Mutations in a minibinder against a UPF0033 domain-containing protein

A loop cysteine, followed directly by a proline, marks the site on the target, a UPF0033 domain-containing protein. The helices beside it present a mixture of hydrophobic and charged side chains to an 84-residue minibinder.

Target sequence: MTETVIYDLRGLKCPLPVLKTRRRMADMKPGDELVVETSDPLAGIDIPHFCNEDGHELVAQERLDAGHRFHIRKGGITPA

Starting binder: DDDDDDDDEVEELSRIFTEGFDSIKRAVASGRISIRDLRRAVRRFLRRFGRHVRNAESQWLYRFQARRFEFIIELIARARRRDD

Predicted structure:
Amino acid sequence: MTETVIYDLRGLKCPLPVLKTRRRMADMKPGDELVVETSDPLAGIDIPHFCNEDGHELVAQERLDAGHRFHIRKGGITPA
Amino acid sequence: DDDDDDDDEVEELSRIFTEGFDSIKRAVASGRISIRDLRRAVRRFLRRFGRHVRNAESQWLYRFQARRFEFIIELIARARRRDD
Repeated sequence: MTETVIYDLRGLKCPLPVLKTRRRMADMKPGDELVVETSDPLAGIDIPHFCNEDGHELVAQERLDAGHRFHIRKGGITPA
Repeated sequence: DDDDDDDDEVEELSRIFTEGFDSIKRAVASGRISIRDLRRAVRRFLRRFGRHVRNAESQWLYRFQARRFEFIIELIARARRRDD
């Protein structure tokens, strides 16, 4: 039984990783979590920047051999 | 399911970005580009990208890219500020 969602965006070049992450998160509810994996070095700048601008929480960031893994929590949960 | 025809537009935007970014990379690699000329090249690239903006999503991407290039230009300017 797996409830962790991993969105594999390795192999994609900028601007696709940040765009696809934004699209995926548009369907999520506040408090939902998503794990994103990227290999493009520019995504290492883009994903954290996107989280900050759109008000999502970057819960964790891990360096992989060729990229990063980001654990993101959908923003807009301040009321609860 | 089949309404991913936006992928053609996204792929076109991705190609425009790659071509423009490669051009900027080449200019920087020459070692002789001024900050003013770099800003000009980035601005020209962003105007070209802006002509392909057709919806709220591509407009967001345009603004997002503009901020990232500003960040890169600042990094280069700071590197040049190091005293010799």

The structures and the changes in binding described here are all predictions, and none has been measured. Each variant carries mutations in the binder and is compared with the parent, the best design up to that point.

At the start, binder helix 1 sets V10, F17 and F21 against the target, and helix 3 contributes E57, W60, L61, F64 and R67. Binder D7, in a loop, forms a salt bridge with target R23.

(1) F64N with F71L, both in helix 3, is predicted to bind more weakly than the parent. F64 rests against target V18, D46, H49 and F50, whereas the small, polar asparagine only grazes the first three. L71 brushes target I45, where F71 has no consistent contact. Lost aromatic packing at position 64 is the likely cost, although the two mutations are not separated.

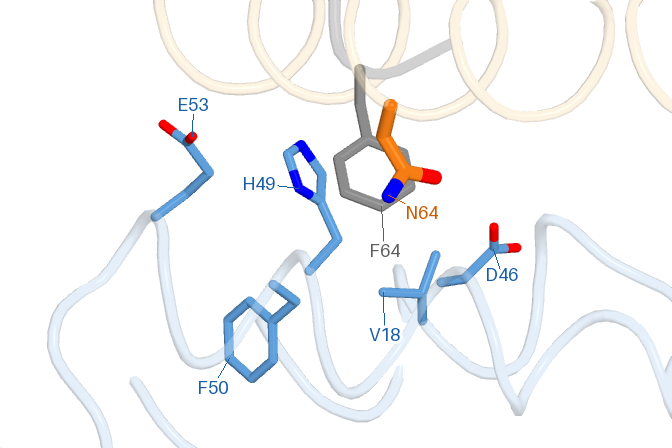
F64N beside target V18, D46, H49 and F50, with the old side chain in gray, the new one in orange and target residues in blue. Each close-up shows one of several predicted models, with close polar atoms joined by dashes; a bond that most other predictions lack is treated as absent in the text.

(2) F64W comes out behind in the prediction. Tryptophan meets the same target residues as phenylalanine, and binder V10 gains contact with target R23, but binder W60 loses target F50. The larger ring may crowd its neighbor one helical turn away.

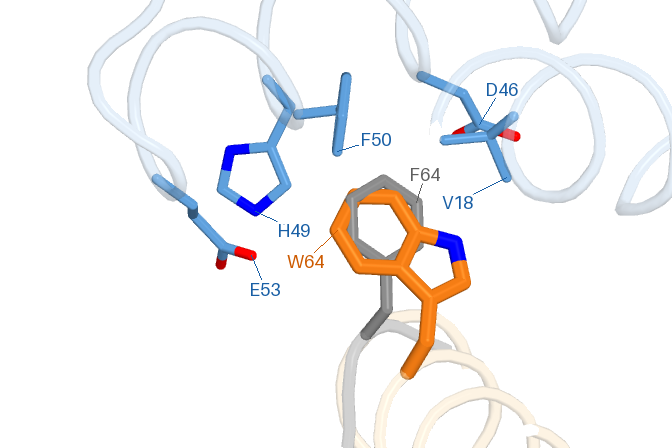
F64W with target V18, D46, H49 and F50.

(3) With F64H, predicted binding is weaker. Histidine forms a hydrogen bond to target D46 and stays against H49 and F50, but gives up V18. The polar bond apparently does not repay the loss of hydrophobic contact.

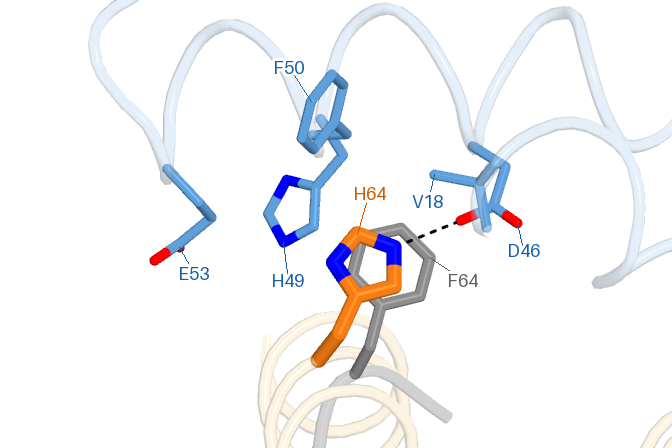
F64H among target V18, D46, H49 and F50.

(4) The variant combining D7N in the loop with E57R in helix 3 is predicted to bind more weakly. In the parent, both acids form salt bridges with target R23, and E57 also lies against target L19 and R23. The variant cannot be placed reliably, so its contacts are unknown. Removing both negative charges and adding a positive one near an arginine is plausibly unfavorable.

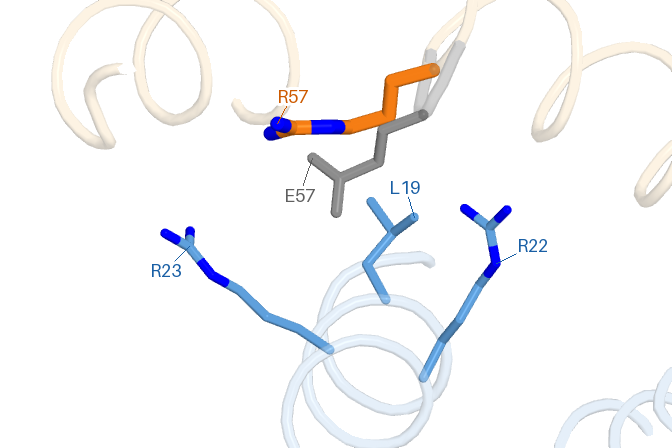
E57R near target L19, R22 and R23.

(5) R68Y, in helix 3, falls behind the parent in the prediction. The arginine makes only glancing contact with target C14, L42 and D46, while tyrosine settles against target I45. These contacts do not explain the result, though losing a positive charge near D46 may matter.

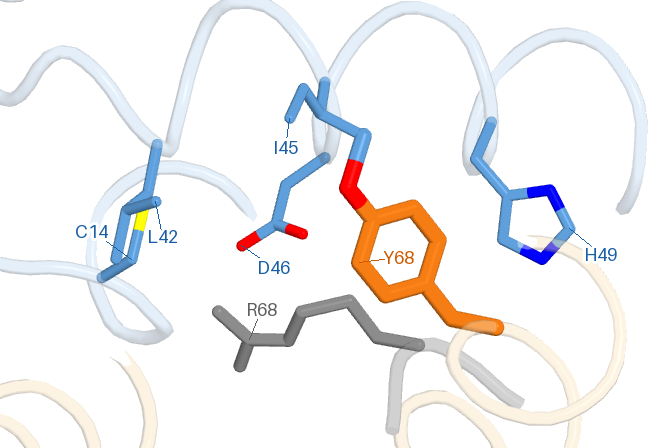
R68Y with target C14, L42, I45 and D46.

(6) F17I in helix 1 and R67G in helix 3 together leave predicted binding about the same. Isoleucine keeps target P15 but loses C14, and glycine trades a salt bridge with target E53 for a faint contact with H49. Binder L61 and R68 gain packing against target L19 and I45, respectively, while binder D7 loses its bridge to target R23. Gains and losses may cancel, and the parent is retained.

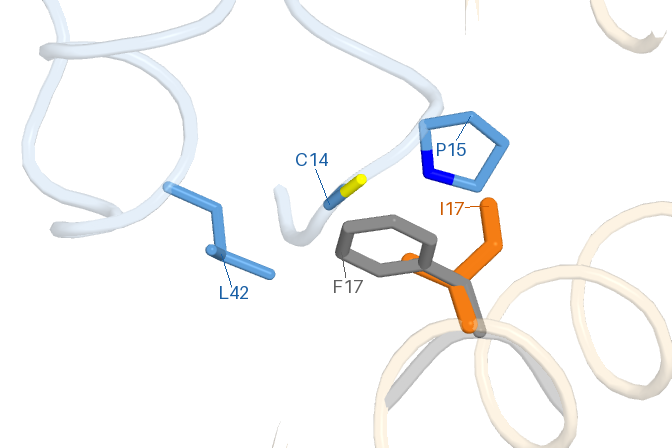
F17I beside target C14, P15 and L42, with the old binder laid onto the new pose.

(7) E57A is predicted to bind far more weakly. Alanine has neither the charge to pair with target R23 nor the length that glutamate lays along L19. This suggests that those interactions matter, although the variant's position on the target is too uncertain to assign contacts.

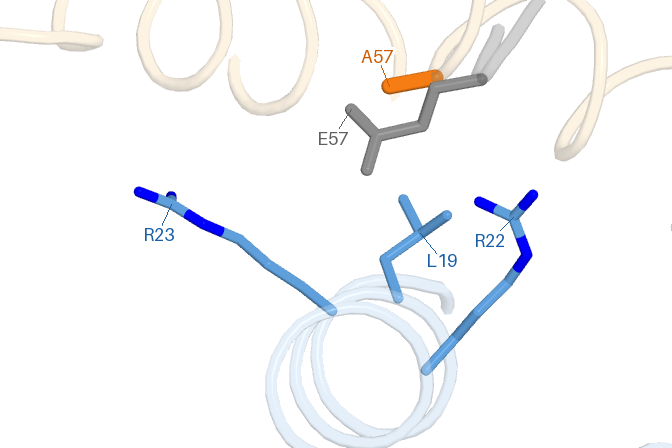
E57A with target L19, R22 and R23.

(8) E57G comes out far behind in the prediction, also without a dependable placement. Glycine removes the side chain that meets target L19 and R23, and may loosen helix 3. Every replacement tried here removes the carboxylate, which points to the salt bridge as the shared loss.

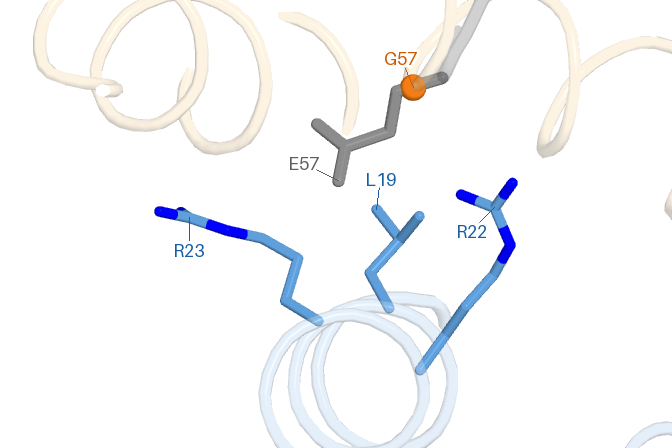
E57G alongside target L19, R22 and R23.

(9) For L61W, in helix 3, the prediction is weaker binding. Leucine sits against target P15, and the much bulkier tryptophan may not fit there. The modelled arrangement is too uncertain to confirm this.

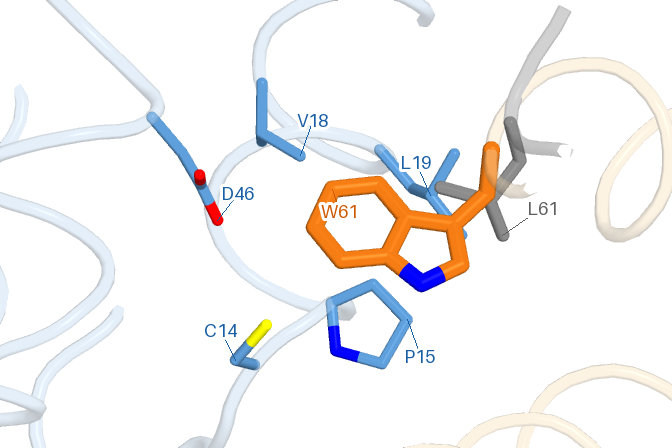
L61W near target C14, P15, V18 and L19.

(10) F21N, in helix 1, is predicted to bind far more tightly. Phenylalanine contacts target L42, whereas asparagine lies against the loop cysteine, target C14. Elsewhere, binder E11 gains salt bridges with target K20 and R23, and binder T18 reaches target K13. The smaller side chain may let helix 1 settle more favorably along the target, spreading the benefit well beyond the mutated position. This variant becomes the parent.

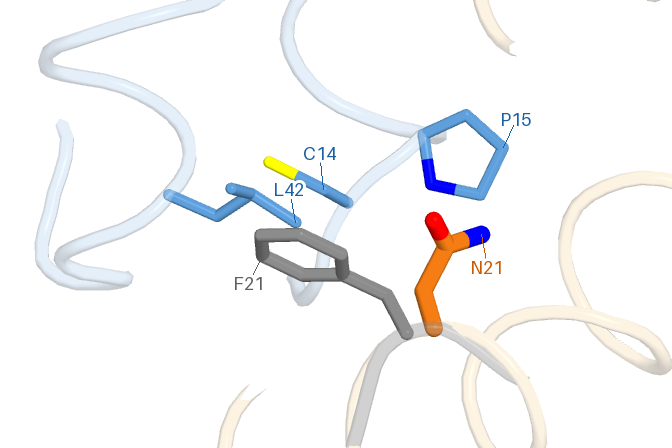
F21N beside target C14, P15 and L42, with the old binder superimposed on the new pose.

(11) Adding S14A and K25L, both in helix 1, puts the variant ahead in the prediction. Alanine keeps serine's contact with target L16 and adds P15. Leucine exchanges lysine's salt bridge with target D40 for packing against L42, which binder N21 now also touches. Both new residues favor helices and suit these nonpolar surfaces, but their separate contributions are unknown. Both join F21N in the parent.

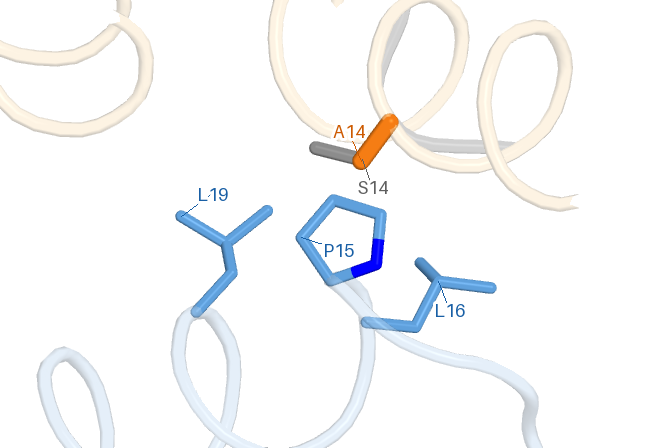
S14A with target P15, L16 and L19.

(12) N21L is predicted to bind more weakly. Leucine preserves contact with target C14 and L42 but cannot make the hydrogen bond that N21 forms with the C14 backbone in this parent. Binder R15 and T18 lose target L16, while binder E11 gains it and binder E57 adds packing against target R23. Asparagine thus fares better than either hydrophobic residue seen here, perhaps because its compact amide can engage the loop backbone.

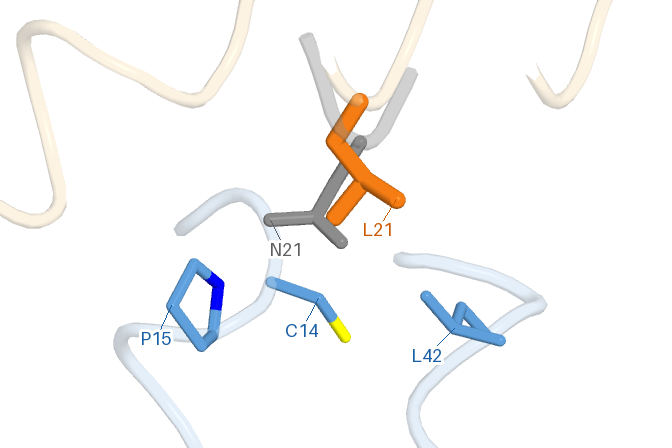
N21L with target C14, P15 and L42.

(13) R68F leaves the variant far behind in the prediction. In this parent, R68 lies along target L42 and D46 and forms a salt bridge with D46. Phenylalanine keeps the packing and adds target I45, but cannot pair with the acid. Binder A14, N21 and I72 lose target P15, L42 and I45, respectively, while binder F17 and E57 gain packing against target P15 and R23. The lost charge pair and shifted contacts probably outweigh the added hydrophobic surface.

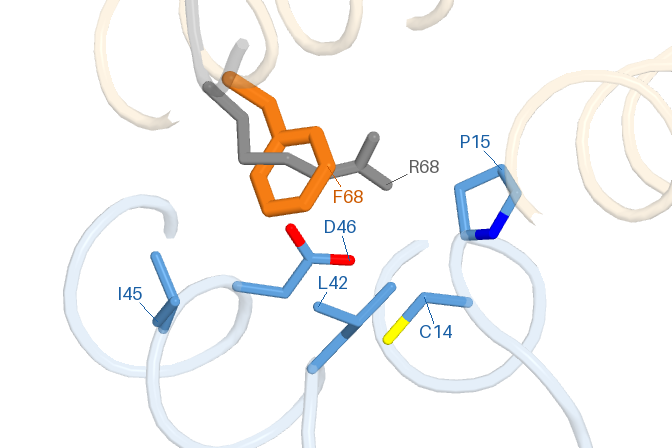
R68F near target L42, I45 and D46.

(14) F64Y is predicted to bind far more weakly. Tyrosine retains target V18, D46 and H49 and forms a hydrogen bond to the D46 backbone. However, both it and binder W60 lose target F50, and binder N21 loses target L42. Accommodating even one extra hydroxyl appears to disturb the aromatic cluster.

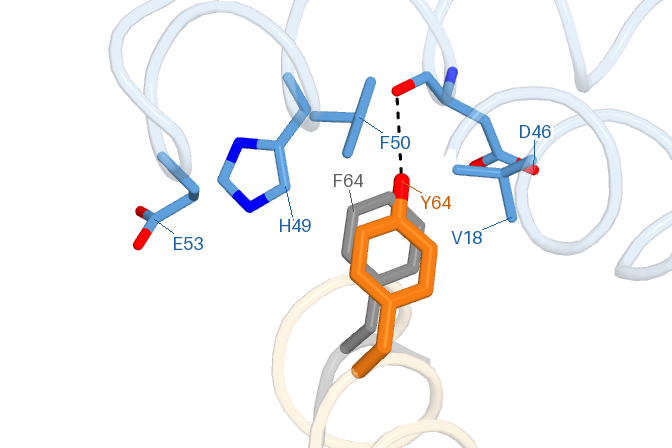
F64Y among target V18, D46, H49 and F50.

(15) D22Y, in helix 1, comes out behind in the prediction. Aspartate forms a salt bridge with target K13, whereas tyrosine finds no lasting partner on the target. The likely cost is a charge pair lost with nothing in return.

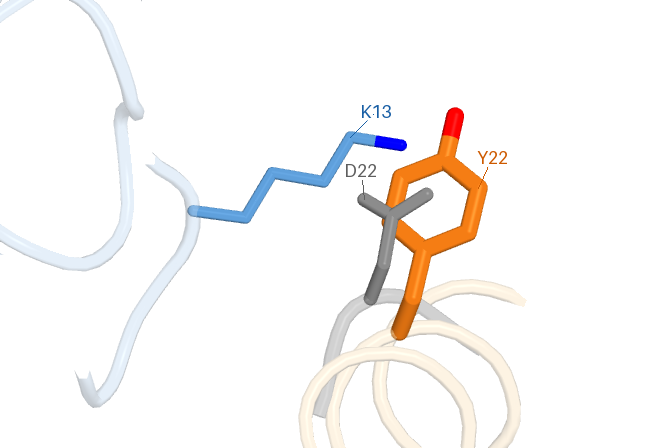
D22Y and target K13.

(16) With E11M in helix 1 and R68F in helix 3, predicted binding is far weaker. Methionine replaces the salt bridges to target K20 and R23 with packing against L19 and R23. F68 touches target L42 and I45 but loses D46, and the contacts elsewhere shift as in variant 13. Because R68F alone is already far behind, the effect of E11M remains unresolved.

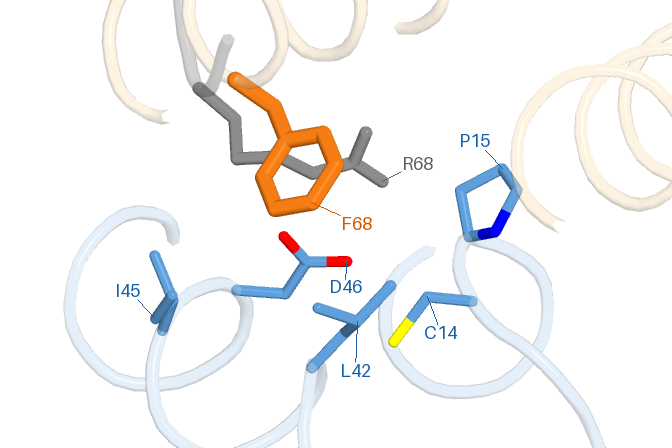
R68F in the double mutant, with target L42, I45 and D46.

The best design overall is variant 11, which carries S14A, F21N and K25L. It is predicted to bind far more tightly than the starting binder, and its interface is modelled with confidence.

Final binder: DDDDDDDDEVEELARIFTEGNDSILRAVASGRISIRDLRRAVRRFLRRFGRHVRNAESQWLYRFQARRFEFIIELIARARRRDD

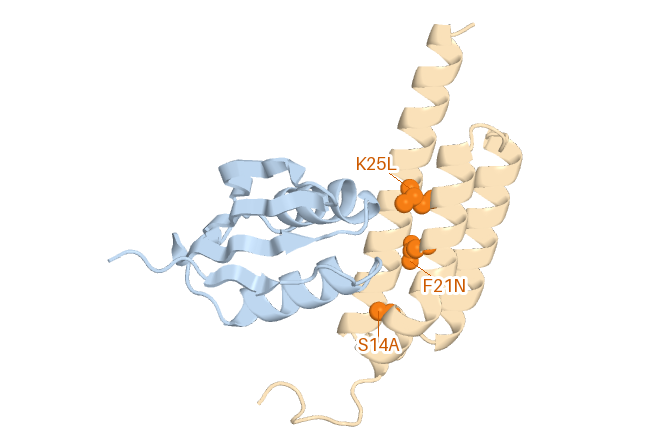
The final complex, with the target in pale blue, the binder in pale orange and the side chains that differ from the start as orange spheres.

The predictions favor a binder that covers this target's nonpolar surface with two helices and pairs with the charges around it. On helix 1, they favor asparagine at position 21, next to the backbone of target C14. A small alanine at 14, against target P15 and L16, and a hydrophobic leucine at 25, against target L42, are favored as a pair. An acid at 22 suits target K13, and binder E11 pairs with target K20 and R23, though it is never changed alone.

On helix 3, the predictions favor phenylalanine at 64, which shares target V18 and F50 with binder W60, and leucine over tryptophan at 61, against target P15. Glutamate at 57 and arginine at 68 supply the opposite charges for target R23 and D46. The changes to avoid are large hydrophobic residues at 21, larger or more polar residues at 64, loss of the acid at 57, and aromatic rings in place of the charges at 22 and 68.